User: What surface does this minibinder cover on its target, a bacterial alpha-2-macroglobulin MG10 domain-containing protein from Hymenobacter?

Target: MQLQRQLFRERRTAAGPVLEPLTPAKPLRVGEVLVVRLTLRTDRTLEYVHLKDQRAAGLELISQVSGYRYQGGLGYYESPRDAATNFFMGELPKGTHVFEYRLRAAQSGDFSGGLSQIQCLYASEFTSHSAGQRLQIGSN

Starting binder: NRRMSEFERDIREAIKELLERLEKKGFDPEYLRLMRRAIRSGDVKYMFEVMEEVMAAAMEEESQ

Folding the sequences together gives this model.
Amino acid sequence: MQLQRQLFRERRTAAGPVLEPLTPAKPLRVGEVLVVRLTLRTDRTLEYVHLKDQRAAGLELISQVSGYRYQGGLGYYESPRDAATNFFMGELPKGTHVFEYRLRAAQSGDFSGGLSQIQCLYASEFTSHSAGQRLQIGSN
Amino acid sequence: NRRMSEFERDIREAIKELLERLEKKGFDPEYLRLMRRAIRSGDVKYMFEVMEEVMAAAMEEESQ
């Protein structure tokens, strides 16, 4: 089981929205939209899976999107909370799964990025995260 | 185990949220009772199974 978190700025262009990696020269700024991409790889089908992605304190939900989702043959319940977004799935098939969700930069500062973790009822707990990673948010 | 307690708490809160939303919409009382039973049970497996069954039914009704 491997879990990777990538963060992108969503920027509008004449051709539509594009995802742009963050750099020290172009940090996320208040008012901008951040896309969180969680990539999960498993070599076996897992059951009763909980994925939890903690967020930096300077980020806020754009809209509360609690509900059942069905994408790419995977059904899951997405439950956004104040400090983390949770994903629940009764079955996670073997393979690679991508979850994306959006946040808005609400406050400038230097923040801890938080932990992203996955666990299953009948398997040893795993943690794959960028907990030591900082997120810079500039003022606009 | 602290992670198992957190796991149980997080799924319980998710089912409570779903229950409240469906209750406001007047969803089938049998499913509402099933969700309440799952919440009281503290059984993570049962809570997952009930959540999926109820959400599938709710999504089917919304597509009509």
């Amino acid at each position: 089981m491997q879990l990777q978190r990538q963060l992108f700025r969503e920027r509008r262009t004449a051709a539509g929205p594009v995802l742009e990696p963050l750099t020290p020269a172009k940090p996320l700024r208040v008012g901008e939209v951040l896309v969180v991409r969680l990539t999960l790889r498993t070599d076996r089908t897992l059951e009763y899976v909980h994925l939890k992605d903690q967020r930096a304190a300077g980020l806020e939900l754009i809209s509360q999107v609690s509900g059942y989702r069905y994408q790419g043959g995977l059904g899951y319940y997405e439950s956004p909370r104040d400090a983390a977004t949770n994903f629940f799935m009764g079955e996670l098939p073997k393979g690679t799964h991508v979850f994306e969700y959006r946040l808005r930069a609400a406050q400038s500062g230097d923040f801890s990025g938080g932990l992203s973790q996955i666990q299953c009822l009948y398997a040893s707990e795993f943690t794959s995260h960028s907990a030591g990673q900082r997120l810079q948010i500039g003022s606009n | 185990n602290r992670r198992m307690s957190e796991f149980e708490r997080d799924i319980r809160e998710a089912i409570k949220e779903l229950l409240e939303r469906l209750e406001k919409k007047g969803f089938d009382p049998e499913y509402l009772r099933l969700m309440r039973r799952a919440i009281r049970s503290g059984d993570v497996k049962y809570m997952f199974e009930v959540m999926e069954e109820v959400m599938a039914a709710a999504m089917e009704e919304e597509s009509q």

Reply: Its first and third helices cover strands and loops rich in aromatic residues, including the target's Y48, H50, Y68, Y77 and F88. The target's K52 and R81 add positive charge. The structures and binding effects described here are a model's informed guesses, not measurements. Each mutant is built on the template, the best design so far, and compared with it.

User: What does A14P do in the binder's first helix?

Reply: A14 rests against target Y77 and F88. Proline is predicted to be deleterious. No reliable pose emerges, perhaps because proline breaks the helix's backbone hydrogen bonding.

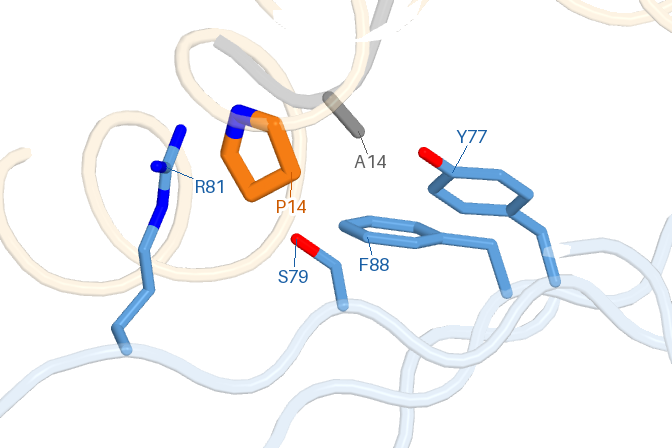
A14P laid onto the template's pose, with the old side chain gray, the new one orange, and target Y77, S79, R81 and F88 blue. Dashes in these pictures mark polar contacts in a single prediction; the text counts only contacts that most of the models share.

User: And K45W, in the third helix?

Reply: K45 lies against target Y48. The mutant is less likely to bind, by the model. Its placement is uncertain, and tryptophan may be awkward to fit here.

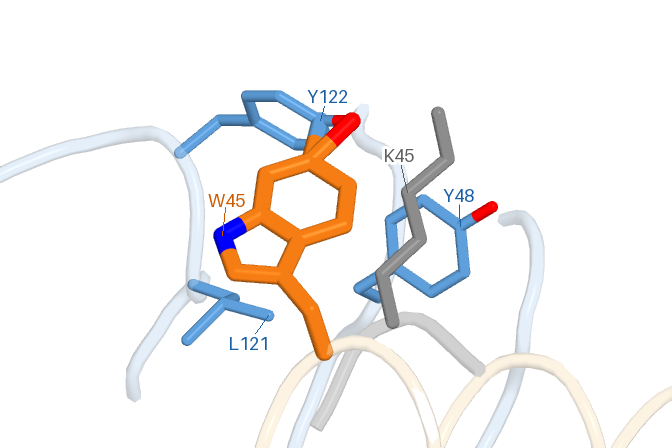
K45W with target Y48, L121 and Y122.

User: What about R9Y with L18F?

Reply: R9 has no consistent target contact, and L18 grazes target Y77. The pair is predicted to be neutral, so the template stays. Y9 also lacks a steady partner, while F18 meets target Y68 and Y77, so added contact need not mean improvement.

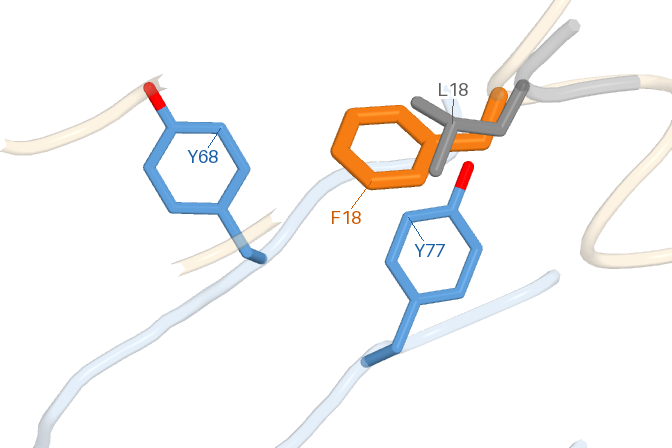
L18F with target Y68 and Y77.

User: How do V44I and A58V fare together?

Reply: V44 touches target L121, while A58 has no regular partner on the target. This is a predicted gain, and both changes enter the template. I44 keeps that contact, V58 gains none, and binder M4 loses its hold on target L121. Better hydrophobic filling is plausible, but neither change can be credited alone.

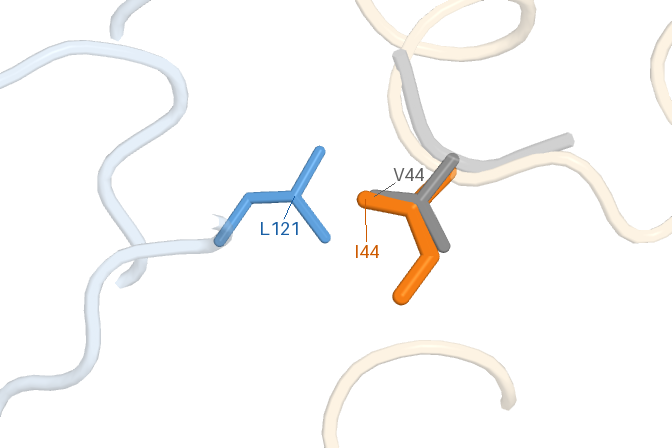
V44I with target L121.

User: What happens with K45Y?

Reply: K45 still leans on target Y48. Tyrosine brings a large predicted loss. It meets target L121 and Y122 instead, and binder M4 regains target L121. The contacts don't explain the loss, though a bulky ring may suit this position poorly.

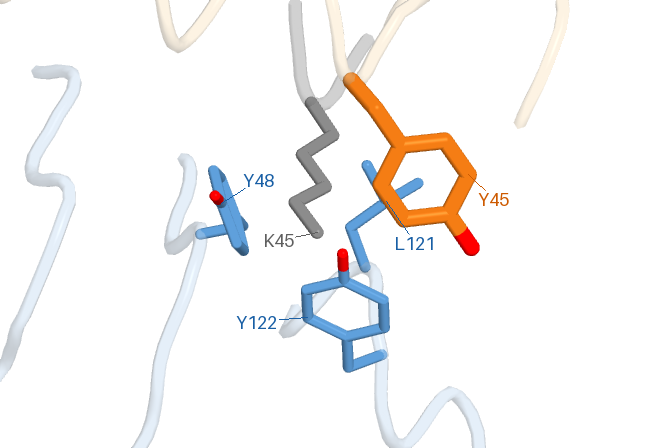
K45Y with target Y48, L121 and Y122.

User: And reversing a charge with E17K?

Reply: E17 hydrogen-bonds to target S66. By the model, the mutant is far less likely to bind. It has no dependable pose; lysine probably forfeits that bond and is repelled by nearby target R81.

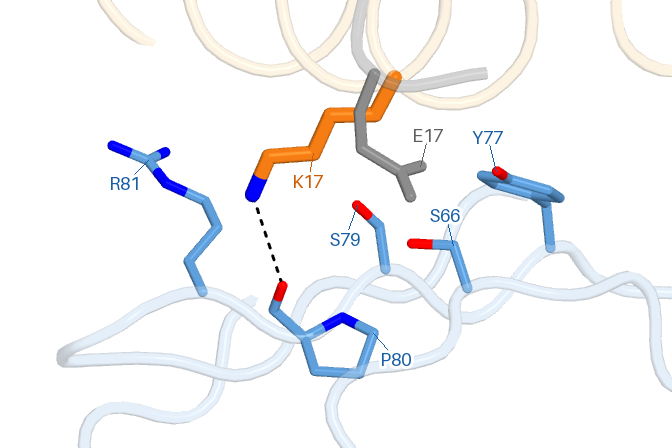
E17K with target S66, Y77, S79 and R81.

User: What about the opposite reversal, K45E?

Reply: This replaces the lysine beside target Y48 and is predicted to be deleterious. Glutamate nevertheless hydrogen-bonds to target Y48 and Y122. Those bonds may not repay the cost of stripping water from its charge.

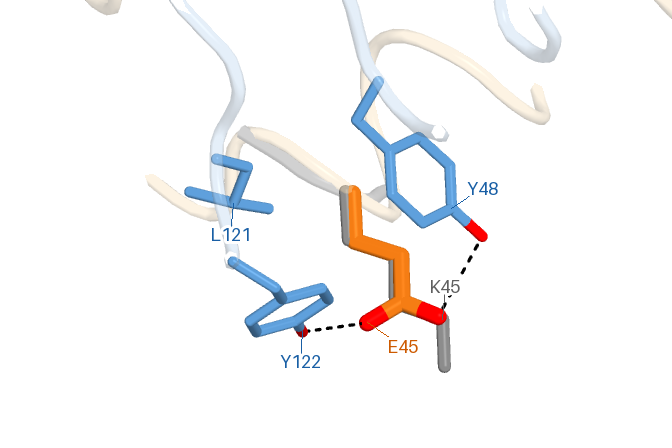
K45E with target Y48, L121 and Y122.

User: What does A14F do?

Reply: A14 sits against target Y77 and F88. Phenylalanine is predicted to be neutral and is not kept. The ring reaches target S66, Y77 and S79, while contacts shift elsewhere: target F88 gains binder F7 and loses binder M51. These trades may cancel out.

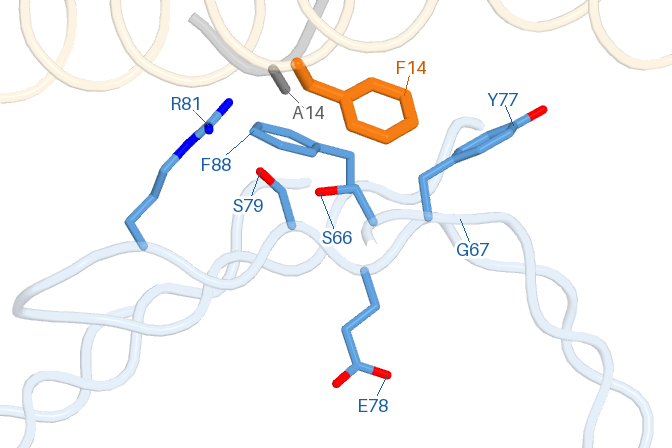
A14F with target S66, Y77, S79 and F88.

User: And F48S?

Reply: Binder F48 nestles among target Y48, V49, F88, M89 and G90. The predicted loss is large. The model cannot place this mutant with confidence, probably because a small polar serine leaves that largely hydrophobic patch unfilled.

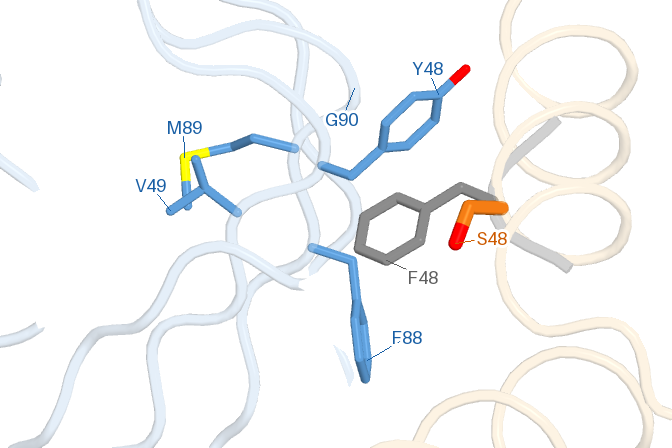
F48S with target Y48, V49, F88, M89 and G90.

User: How about M51W?

Reply: M51 contacts target Y77 and F88. Tryptophan is predicted to be strongly deleterious. No convincing pose results, suggesting too little room for its rigid double ring.

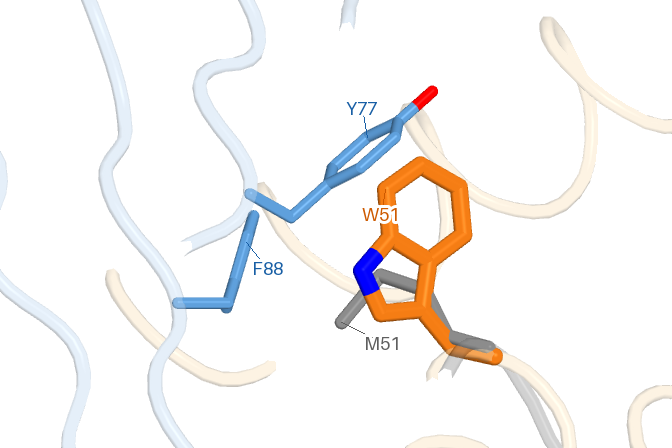
M51W laid onto the template's pose, with target Y77 and F88.

User: What comes of I11L?

Reply: I11 touches target F88. The mutant is more likely to bind, by the model, and becomes the template. L11 keeps that contact and binder F7 joins it, though binder F48 loses target V49. Leucine's shape or stronger preference for helices may help.

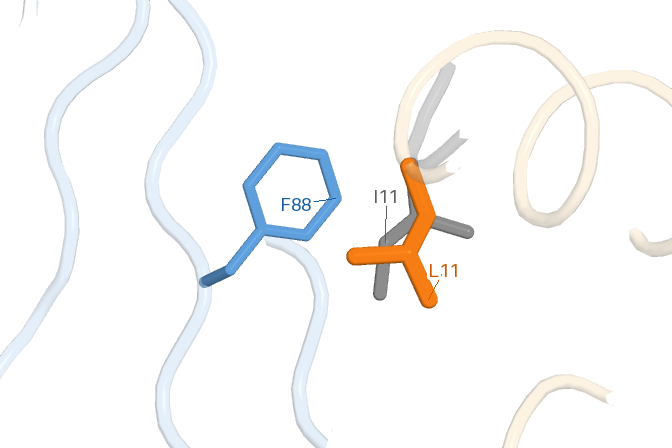
I11L with target F88.

User: And R3Y with D10P?

Reply: R3 makes a backbone hydrogen bond with target Q119. D10 touches target H50 and N86 and forms a salt bridge with target K52. The pair gives a large predicted loss. Y3 bonds to the backbone of target C120, and P10 meets target H50 and F88 without the salt bridge. Lost charge pairing and helix strain are plausible causes, but the two changes cannot be separated.

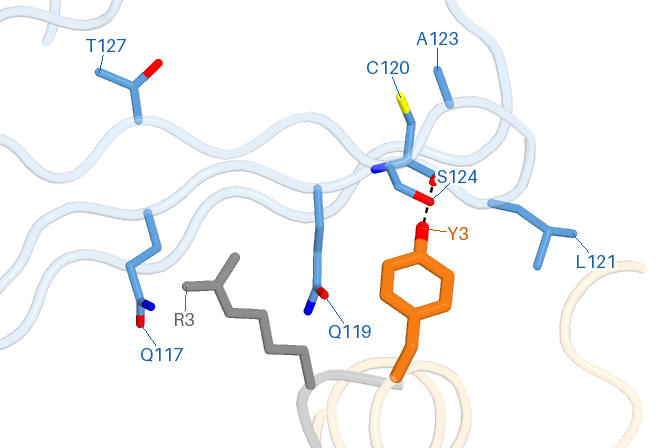
R3Y with target Q119, C120, L121 and T127.

User: What does M51L do?

Reply: M51 spans target Y77 and F88. Leucine is predicted to be beneficial and joins the template. It retains only the Y77 contact, so the contacts offer little explanation; a compact, less flexible side chain may settle in more easily.

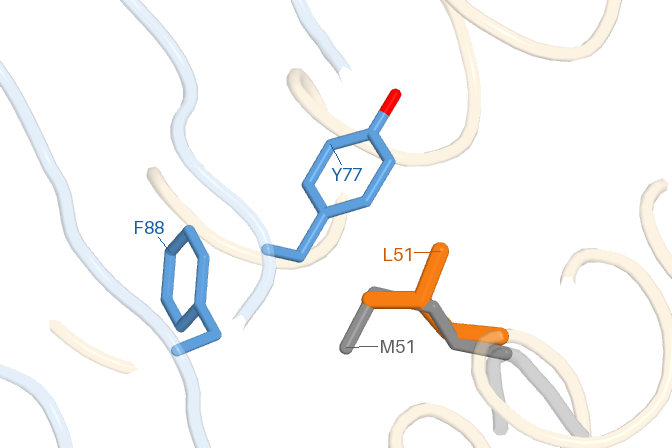
M51L with target Y77 and F88.

User: What about K45A?

Reply: K45 rests on target Y48. Alanine leaves predicted binding about the same, and the template keeps lysine. A45 still touches that tyrosine, suggesting that neither length nor positive charge is required here.

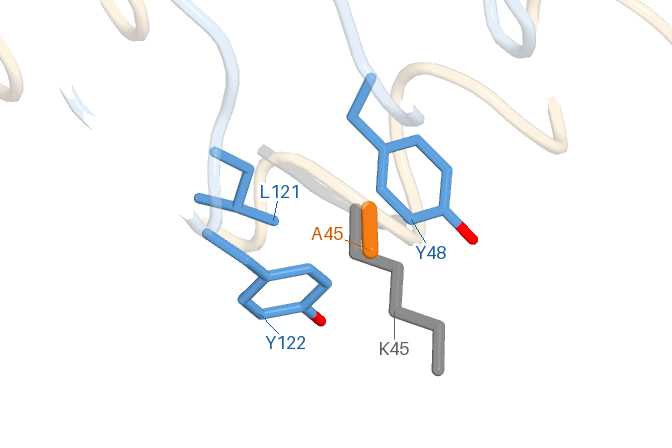
K45A with target Y48, L121 and Y122.

User: How do F7M and D10E fare together?

Reply: F7 contacts target H50, F88, Q119 and C120, while D10 meets target H50, K52 and N86. The pair is predicted to be neutral and is not carried forward. M7 keeps all those partners but F88. E10 adds a salt bridge to target R81 and a hydrogen bond to target N86. Polar gains may offset lost packing.

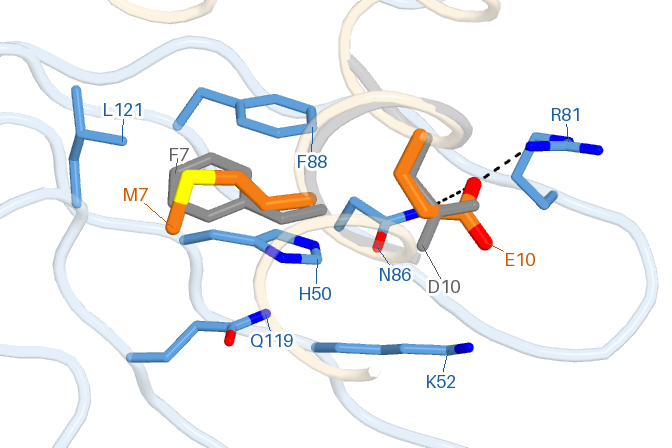
F7M and D10E with target H50, K52, R81, N86, F88 and Q119.

User: And F7Q with D10W?

Reply: F7 and D10 both touch target H50, and D10 pairs with target K52. This mutant is far less likely to bind, by the model. Its pose is unresolved. Trading the salt bridge for a bulky ring could be responsible, although glutamine may contribute.

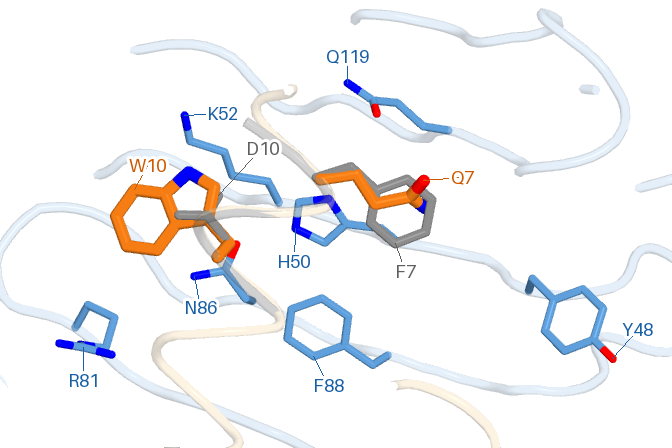
F7Q and D10W with target H50, K52, N86, F88 and Q119.

User: What happens with L18W?

Reply: In this template, L18 lies against target Y77. Tryptophan brings a large predicted loss. No trustworthy pose emerges; it may exceed the space that accommodates phenylalanine in the earlier double mutant.

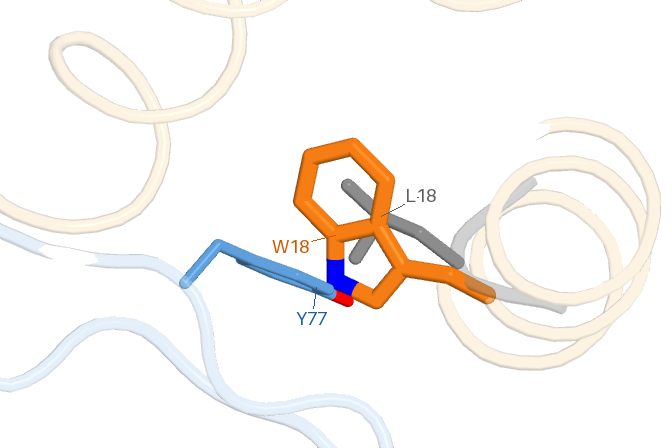
L18W laid onto the template's pose, with target Y77.

User: And M4L?

Reply: M4 only brushes target Q119 and L121. The change is predicted to be neutral, so methionine stays. Leucine skims the same residues, probably too lightly for the swap to matter.

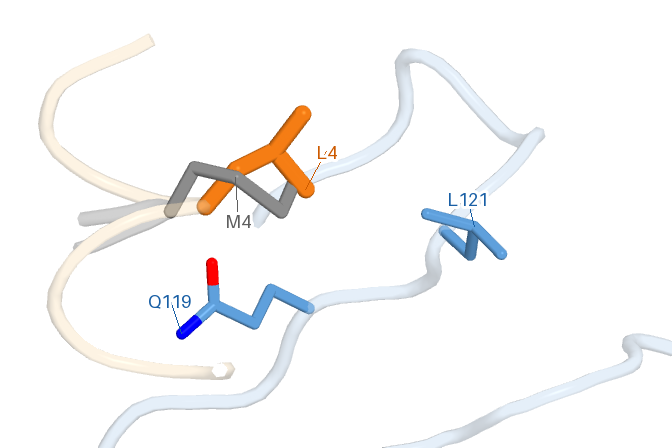
M4L with target Q119 and L121.

User: What does F7T do?

Reply: F7 lies against target H50, F88, Q119 and C120. Threonine gives a predicted gain and enters the template. It touches and hydrogen-bonds to target H50, while binder M4 settles against target Q119 and binder F48 trades target G90 for V49. A small hydroxyl-bearing side chain may suit the histidine better than a large nonpolar ring.

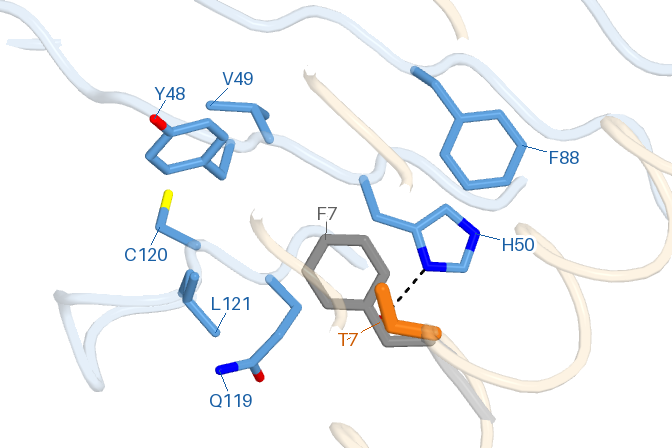
F7T with target H50, F88, Q119 and C120.

User: Which design is best overall?

Reply: The one carrying F7T, I11L, V44I, M51L and A58V: NRRMSETERDLREAIKELLERLEKKGFDPEYLRLMRRAIRSGDIKYMFEVLEEVMAAVMEEESQ

By the model, it is far more likely to bind than the starting design, and its interface is predicted with confidence.

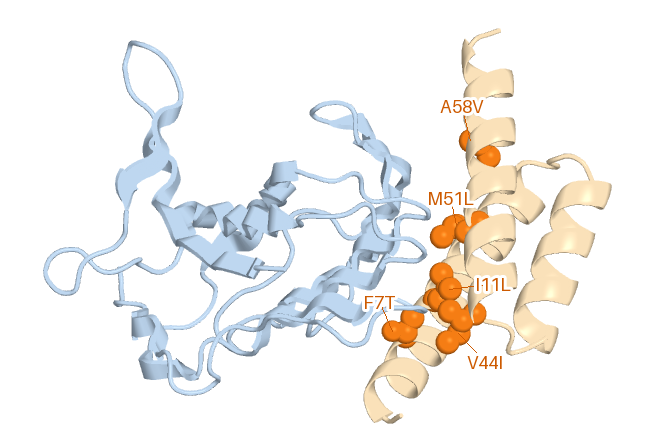
The final complex, with the target pale blue, the binder pale orange, and side chains that differ from the start as orange spheres.

User: What does this target want from a binder?

Reply: The predictions favor a hydrophobic center of well-fitted side chains: aromatic F48 against target Y48, V49, F88 and M89, with leucines at binder positions 11 and 51 on target F88 and Y77, respectively. Binder I44, favored together with V58, covers target L121. Binder M55 and M59 cover target Y68, though no mutant tests them.

Around that center, they favor polar partners: T7 for target H50, an acidic residue at binder position 10 for target K52, and E17 for target S66 and R81. Lysine or alanine serves at binder position 45.

On the binder, the predictions disfavor proline within the first helix, lysine at 17, serine at 48, tryptophan at 18 or 51, and tryptophan, tyrosine or glutamate at 45. Fit and matching chemistry appear to matter more than simply adding contacts.